# Side-chain changes in a nanobody modelled against a mycobacterial antitoxin domain

The target is an antitoxin Xre/MbcA/ParS-like toxin-binding domain-containing protein from Mycobacteriaceae.

Target sequence: MLVFPTFQVAADDTLLPGLGRIVATLARGTADSWQIALWMRTSSDQLHGRTPHEALQQGRSDAVERLAAQTATRWRSH

Starting nanobody, numbered sequentially along the chain: QVQLQESGGGLVQAGGSLRLSCAGSGRTSGLLIVAWFRQAPGKEREFVSSILLVIGKPVYRDSVKGRFTIARDNAANAVYLQMNSLKPEDTAVYYCAAFDILTLEDYWGQGTQVTVSS

The two are predicted to dock like this:
């Protein structure tokens, strides 16, 4: 029986498919990790009013990845 | 719900080292970010360092770059802050904070005192 450790796995592709790629993409556009946290909870018209968090929970990782790429590009131009 | 507990603070002479640890209890599987903040008496709480857990990317405030290292200790299931070349200006209460991507909640520890004497 495996002992369940603290901090064993931050949210990974098992819990939210695509999360690792999405976070890596956003991190290229900002050094501020809390900006990523805010992004995850901010609704977007491109996600039909969903937040990225909601869209990932619904399995829409491709749409979220596209939005993340656009977002990171926008963050780099500032 | 997640509870965070800092440890490893104490009194150290300038130039010395300390290692802070942030241990989480409860359901920690959704934590995306762990960060260290600090607050000196009479000053505002300020960012020190963070790590994006899913990709392992660290970030540091400029004044601690090269002296402090944040990392995930998978064996101990903790995030630590290795603080080297400590200065009196580093004296503060250090807080661990975390963001959970599954619940969208922020969590804070109670803090650990770090005192650097000259």

All complexes here were modelled, and every binding outcome is a prediction rather than a measurement.

## CDR3 at the target's W34, R41 and H53

The first mutant was D106T in CDR3, where the binder's aspartate formed a salt bridge with target R41. With D106T in place, the binder was predicted to outbind the starting sequence. The threonine rested against target W34, and CDR1 gained hydrogen bonds to the target's V9 and A11 backbone. A neutral side chain may have suited the tryptophan's ring better than a charge. This became the parent sequence.

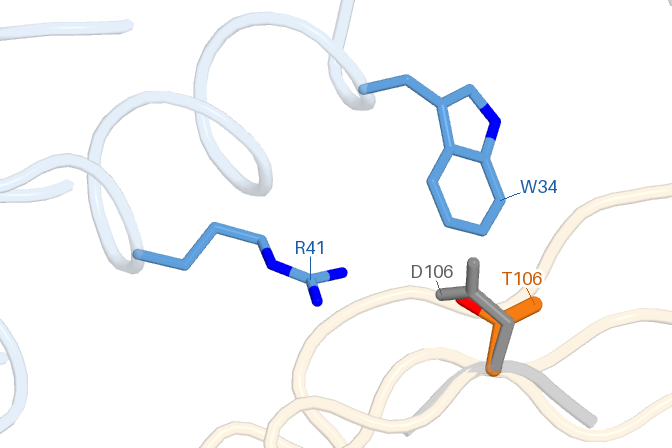
D106T near target W34 and R41, with the old side chain gray, the new one orange and target residues blue. Throughout, dashed lines are the polar contacts of just the one model drawn; the discussion ignores those that don't recur across predictions.

Next came I33L in CDR1 with L104F in CDR3. Binder I33 touched target S33, while L104 contacted target R41 and H53 and made a backbone hydrogen bond with R41. The prediction for the pair: a far worse binder. No reliable complex emerged, so neither change could be singled out.

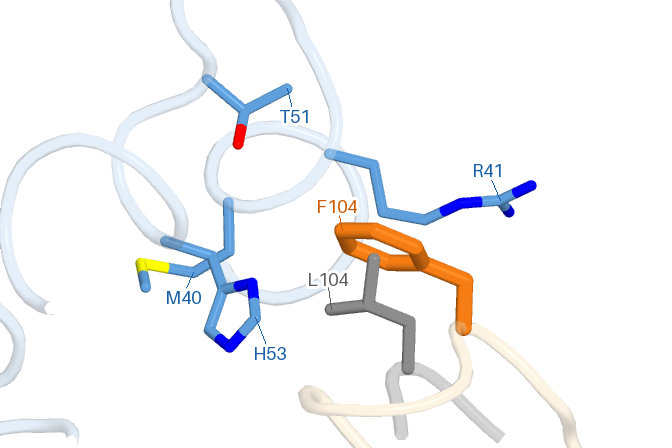
L104F with target M40, R41, T51 and H53.

F99L shrank a CDR3 side chain lying against target W34 and A37. Against the parent sequence, this mutant lost heavily on predicted affinity. Its placement was uncertain; removing the ring may have left that patch underfilled.

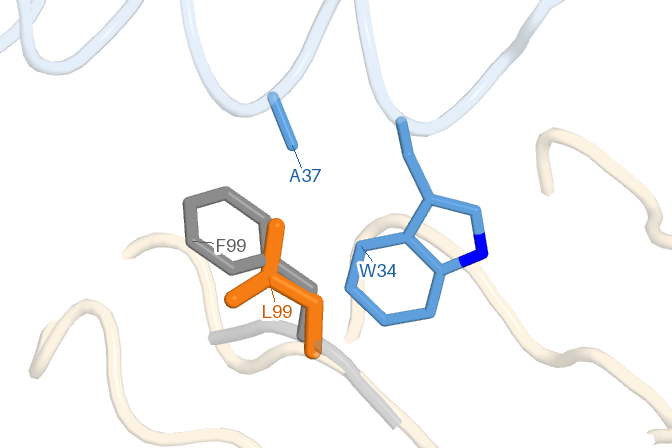
F99L with target W34 and A37.

F99L was then combined with L104Y, replacing both the ring on target W34 and A37 and the leucine on target R41 and H53. This mutant was predicted to bind more avidly than the parent sequence. L99 kept the phenylalanine's partners, while Y104 spread across target A37, M40, R41 and H53 and hydrogen-bonded to H53. Binder T106 also gained a hydrogen bond to target W34. Since F99L alone had fared badly, the tyrosine made the difference, probably by offering a broad ring with a polar tip. Both changes were kept.

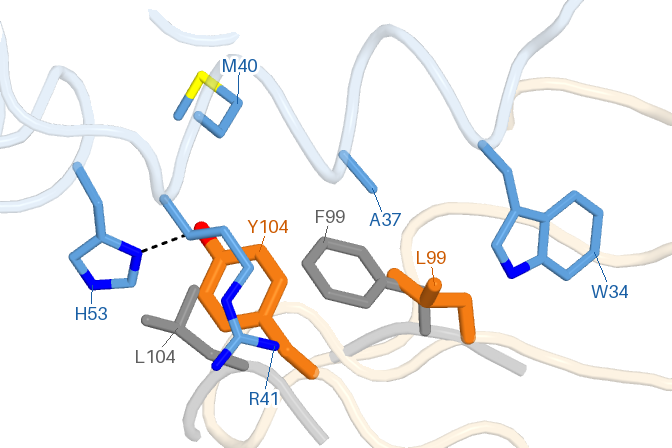
L104Y and F99L with target W34, A37, M40, R41 and H53.

## The CDR loops along the target's helices

I55M altered a CDR2 residue nestled against target G20, V23 and A24. When it was tried, modelled binding dropped sharply. Methionine touched target A24 and A27 but left G20 and V23, and CDR1 lost its backbone hydrogen bonds to target A11. The compact, branched isoleucine probably fitted this shallow helical surface better than a long, flexible chain.

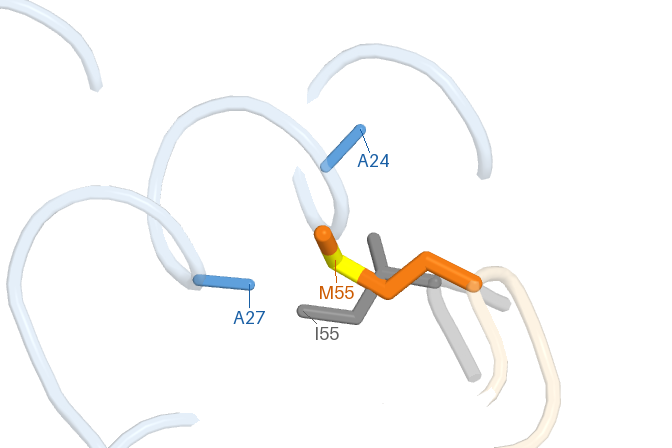
I55M near target A24 and A27, with the old binder laid onto the new pose.

L102F enlarged a CDR3 residue that touched target L15. With L102F in place, the binder appeared to match the parent sequence in predicted binding. The ring kept target L15 and reached H53, suggesting room for bulk but little reward for it. The parent sequence retained leucine.

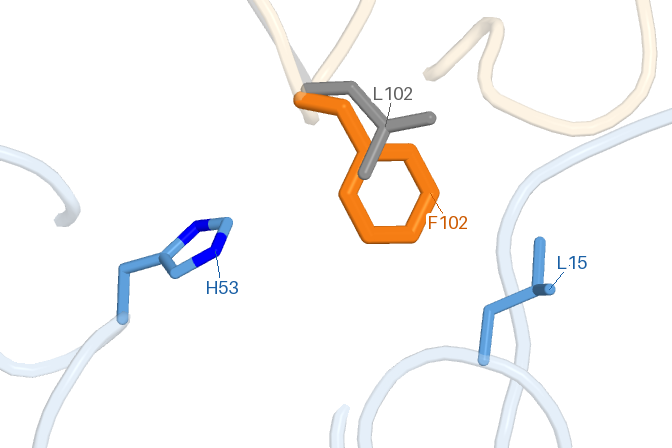
L102F with target L15 and H53.

V34M in CDR1 came with I55W in CDR2. Binder V34 had no consistent target contact, while I55 covered target G20, V23 and A24. The computed result: a much weaker binder. The complex could not be modelled with confidence. Tryptophan may have been too bulky, consistent with I55M, but V34M could also have contributed.

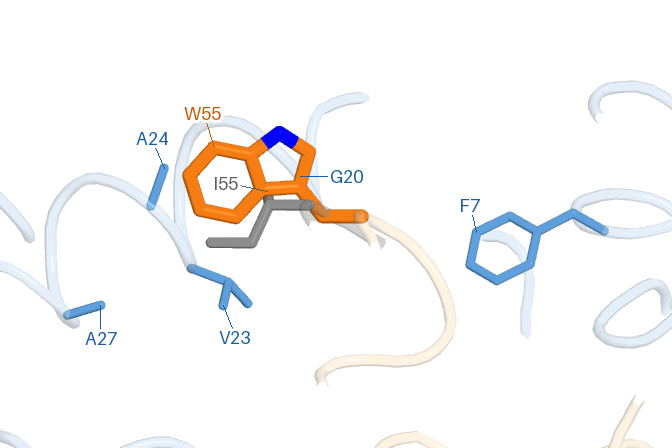
I55W with target G20, V23, A24 and A27.

L32F and L99W added aromatic rings to CDR1 and CDR3. Binder L32 only grazed target A11 and V23, and L99 met target W34 and A37. Against the parent sequence, the mutant lost on predicted affinity. F32 reached target L19, V23, I36 and A37, but W99 kept only W34, and binder L31 lost its backbone hydrogen bond to target A11. The added bulk may have displaced neighbouring contacts, though either ring could have been responsible.

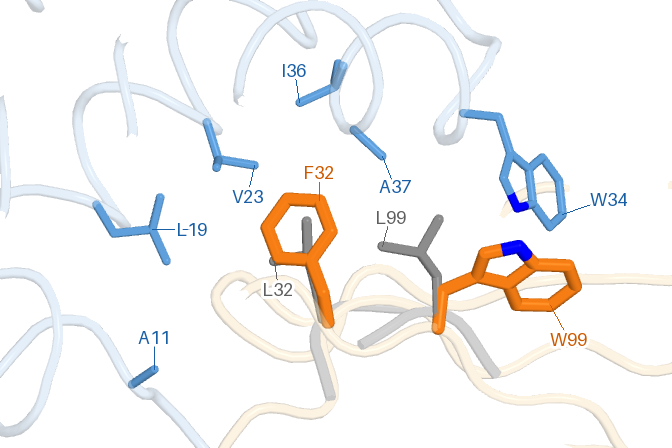
L32F and L99W with target L19, V23, W34, I36 and A37.

T28S in CDR1 was paired with L52Q in CDR2. Binder T28 brushed target V9 and A10, whereas L52 sat against target V23 and S33. The mutant was expected to bind far less avidly than the parent sequence. It gave no dependable binding geometry. A polar amide beside the target's valine was a plausible cause, but was not tested alone.

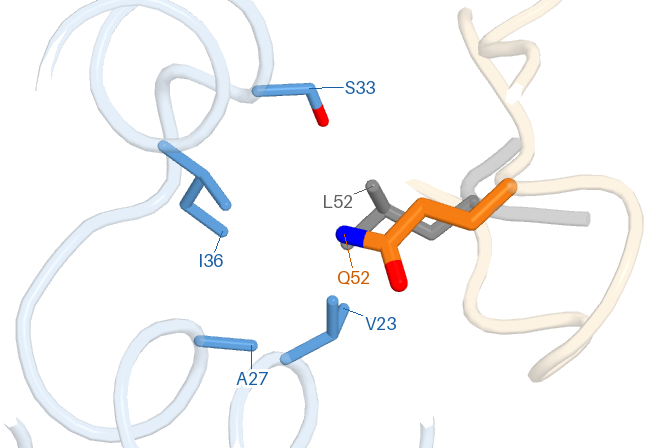
L52Q near target V23, A27, S33 and I36, with the mutant laid onto the earlier design's pose.

L52V and L99R replaced the leucine on target V23 and S33 and the one on target W34 and A37. With these tried together, binding fell steeply in the model. No convincing arrangement was found. Valine may have been too short, or arginine may have brought an unwelcome charge to a nonpolar patch near target R41.

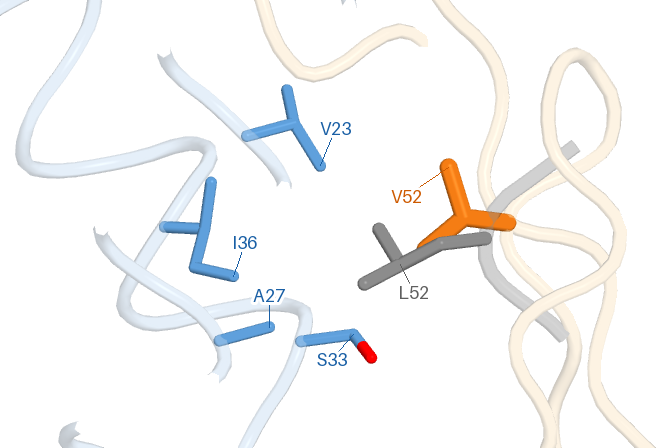
L52V near target V23, A27, S33 and I36, with the mutant laid onto the earlier design's pose.

## CDR1 and CDR3 around the target's N-terminal loop and W34

G30A in CDR1 came with L99V in CDR3. Binder G30 lightly touched target A11 and L15, and L99 contacted target W34 and A37. With both in place, the binder was predicted to outbind the parent sequence. A30 met target A10, and V99 kept W34. Binder L4, L32 and F37 gained contacts with target F7, A37 and W34, respectively, although CDR1's backbone hydrogen bonds to target A11 disappeared. The shorter valine may have let its neighbours settle closer, and alanine may have steadied the loop. Both were carried forward.

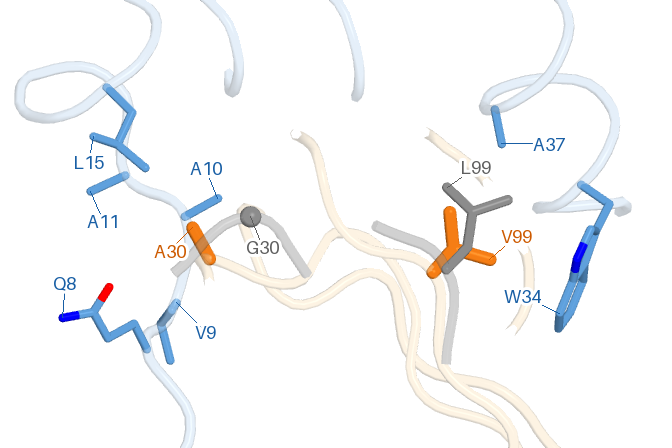
L99V and G30A with target A10, A11, L15, W34 and A37.

L31I was combined with V99L. Binder L31 leaned on target F7 and shared a backbone hydrogen bond with target Q8, while V99 touched target W34. The modelled outcome: a worse binder. I31 kept F7 but lost the hydrogen bond, and L99 only skimmed target W34 and A37. Branching next to the backbone may have disturbed CDR1, but the changes' effects could not be separated here.

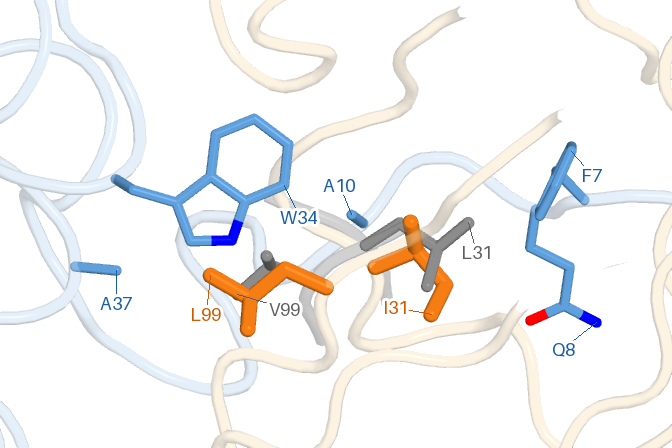
L31I and V99L with target F7, Q8, A10, W34 and A37.

T106D restored the original aspartate in place of a threonine that hydrogen-bonded to target W34. Against the parent sequence, it lost on computed affinity. D106 still touched W34, but without the hydrogen bond, and its old salt bridge with target R41 did not return. This supported the idea that a neutral hydroxyl suited the site better.

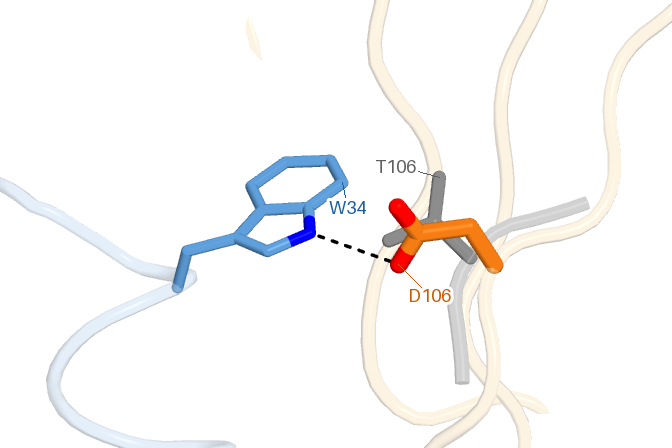
T106D with target W34.

V99L was then made alone, lengthening the side chain on target W34. This mutant was predicted to bind less avidly than the parent sequence. Leucine still touched W34, but binder L4, A30 and L32 lost their contacts with target F7, A10 and A37. Valine therefore mattered in this background, probably through how it let the rest of the binder sit.

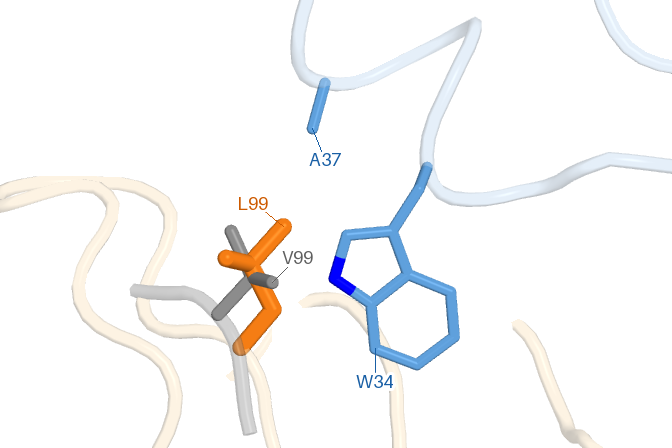
V99L with target W34 and A37.

I33N made a CDR1 residue polar where it lay against target S33 and W34. When it was tried, modelled binding dropped. Asparagine kept both partners but gained no hydrogen bond to them, and framework N77 lost its backbone hydrogen bond with target F7. Covering an amide without satisfying it was probably costly.

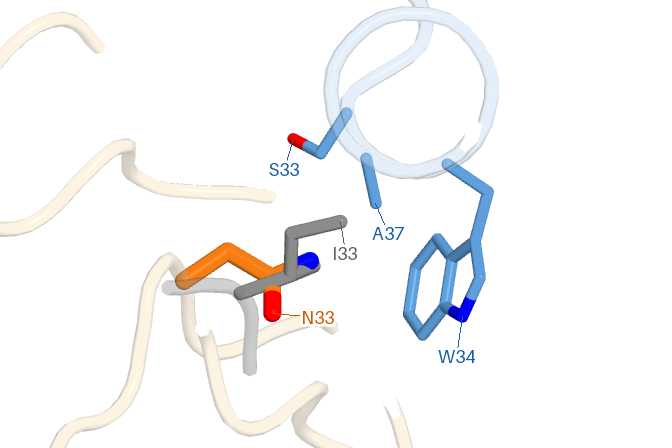
I33N with target S33, W34 and A37.

S29N in CDR1 accompanied Y104W in CDR3. Binder S29 grazed target Q8, while Y104 spanned target A37, M40, R41 and H53 and hydrogen-bonded to H53. With these in place, the binder was computed to underperform the parent sequence by a wide margin. W104 kept all those interactions and added a backbone hydrogen bond with target R41, N29 remained peripheral, and binder L52 lost target I36. The contacts did not explain so large a fall.

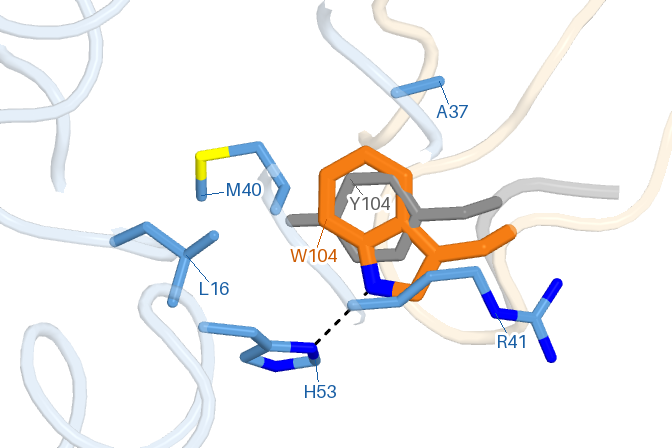
Y104W with target L16, A37, M40, R41 and H53.

L31V and L32F changed adjacent CDR1 residues. L31 contacted target F7 and the Q8 backbone, and L32 touched target A37. The prediction: a far worse binder. The nanobody shifted on the target, and although F32 kept A37, V31 had no consistent partner. Binder L4, A30 and R72 also lost hold of the target's N-terminal loop. Valine may have been too short to anchor it, though the added ring could have driven the shift.

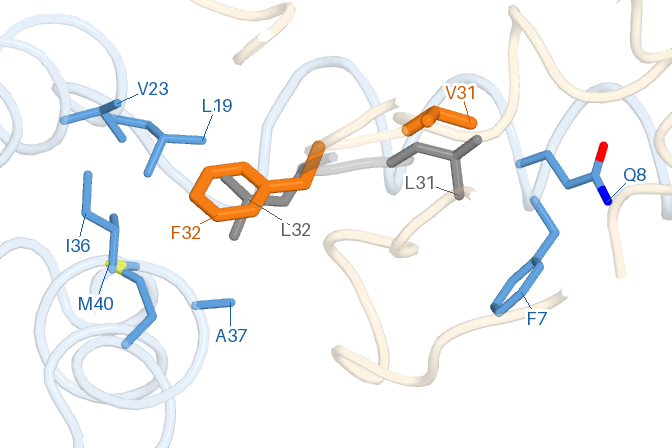
L32F and L31V with target F7, Q8, V23, I36 and A37.

## The interface as a whole

The best design carried G30A, F99V, L104Y and D106T. It was predicted to bind far better than the starting nanobody, with a confidently modelled interface.

Its sequence: QVQLQESGGGLVQAGGSLRLSCAGSGRTSALLIVAWFRQAPGKEREFVSSILLVIGKPVYRDSVKGRFTIARDNAANAVYLQMNSLKPEDTAVYYCAAVDILTYETYWGQGTQVTVSS

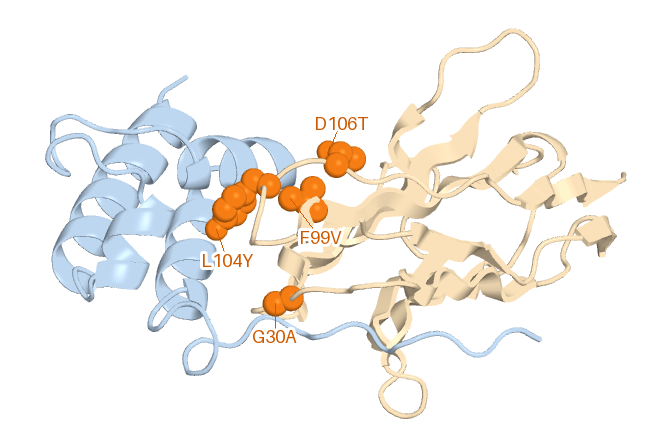
The final complex, with the target pale blue, the binder pale orange and side chains that differ from the start shown as orange spheres.

The predictions favored a largely nonpolar surface with well-placed hydrogen bonds. Around target W34, they preferred hydrophobic I33, compact V99 and neutral T106 on the binder. Across target A37, M40, R41 and H53, they favored tyrosine at binder position 104. Smaller was not automatically better at position 99, where leucine succeeded only alongside that tyrosine.

The binder's aliphatic L52 and I55 covered the helix around target V23. Binder L31 and framework N77 held target F7 and Q8 through side-chain contact and backbone hydrogen bonds, and every mutant altering position 31, 52 or 55 fared worse, though most carried a second change.

The predictions argued against asparagine at binder position 33, aspartate at 106 and methionine at 55. Extra aromatic bulk was neutral at 102, and mutants with a new ring at 32 or a tryptophan at 55, 99 or 104 all lost ground, always with another change present.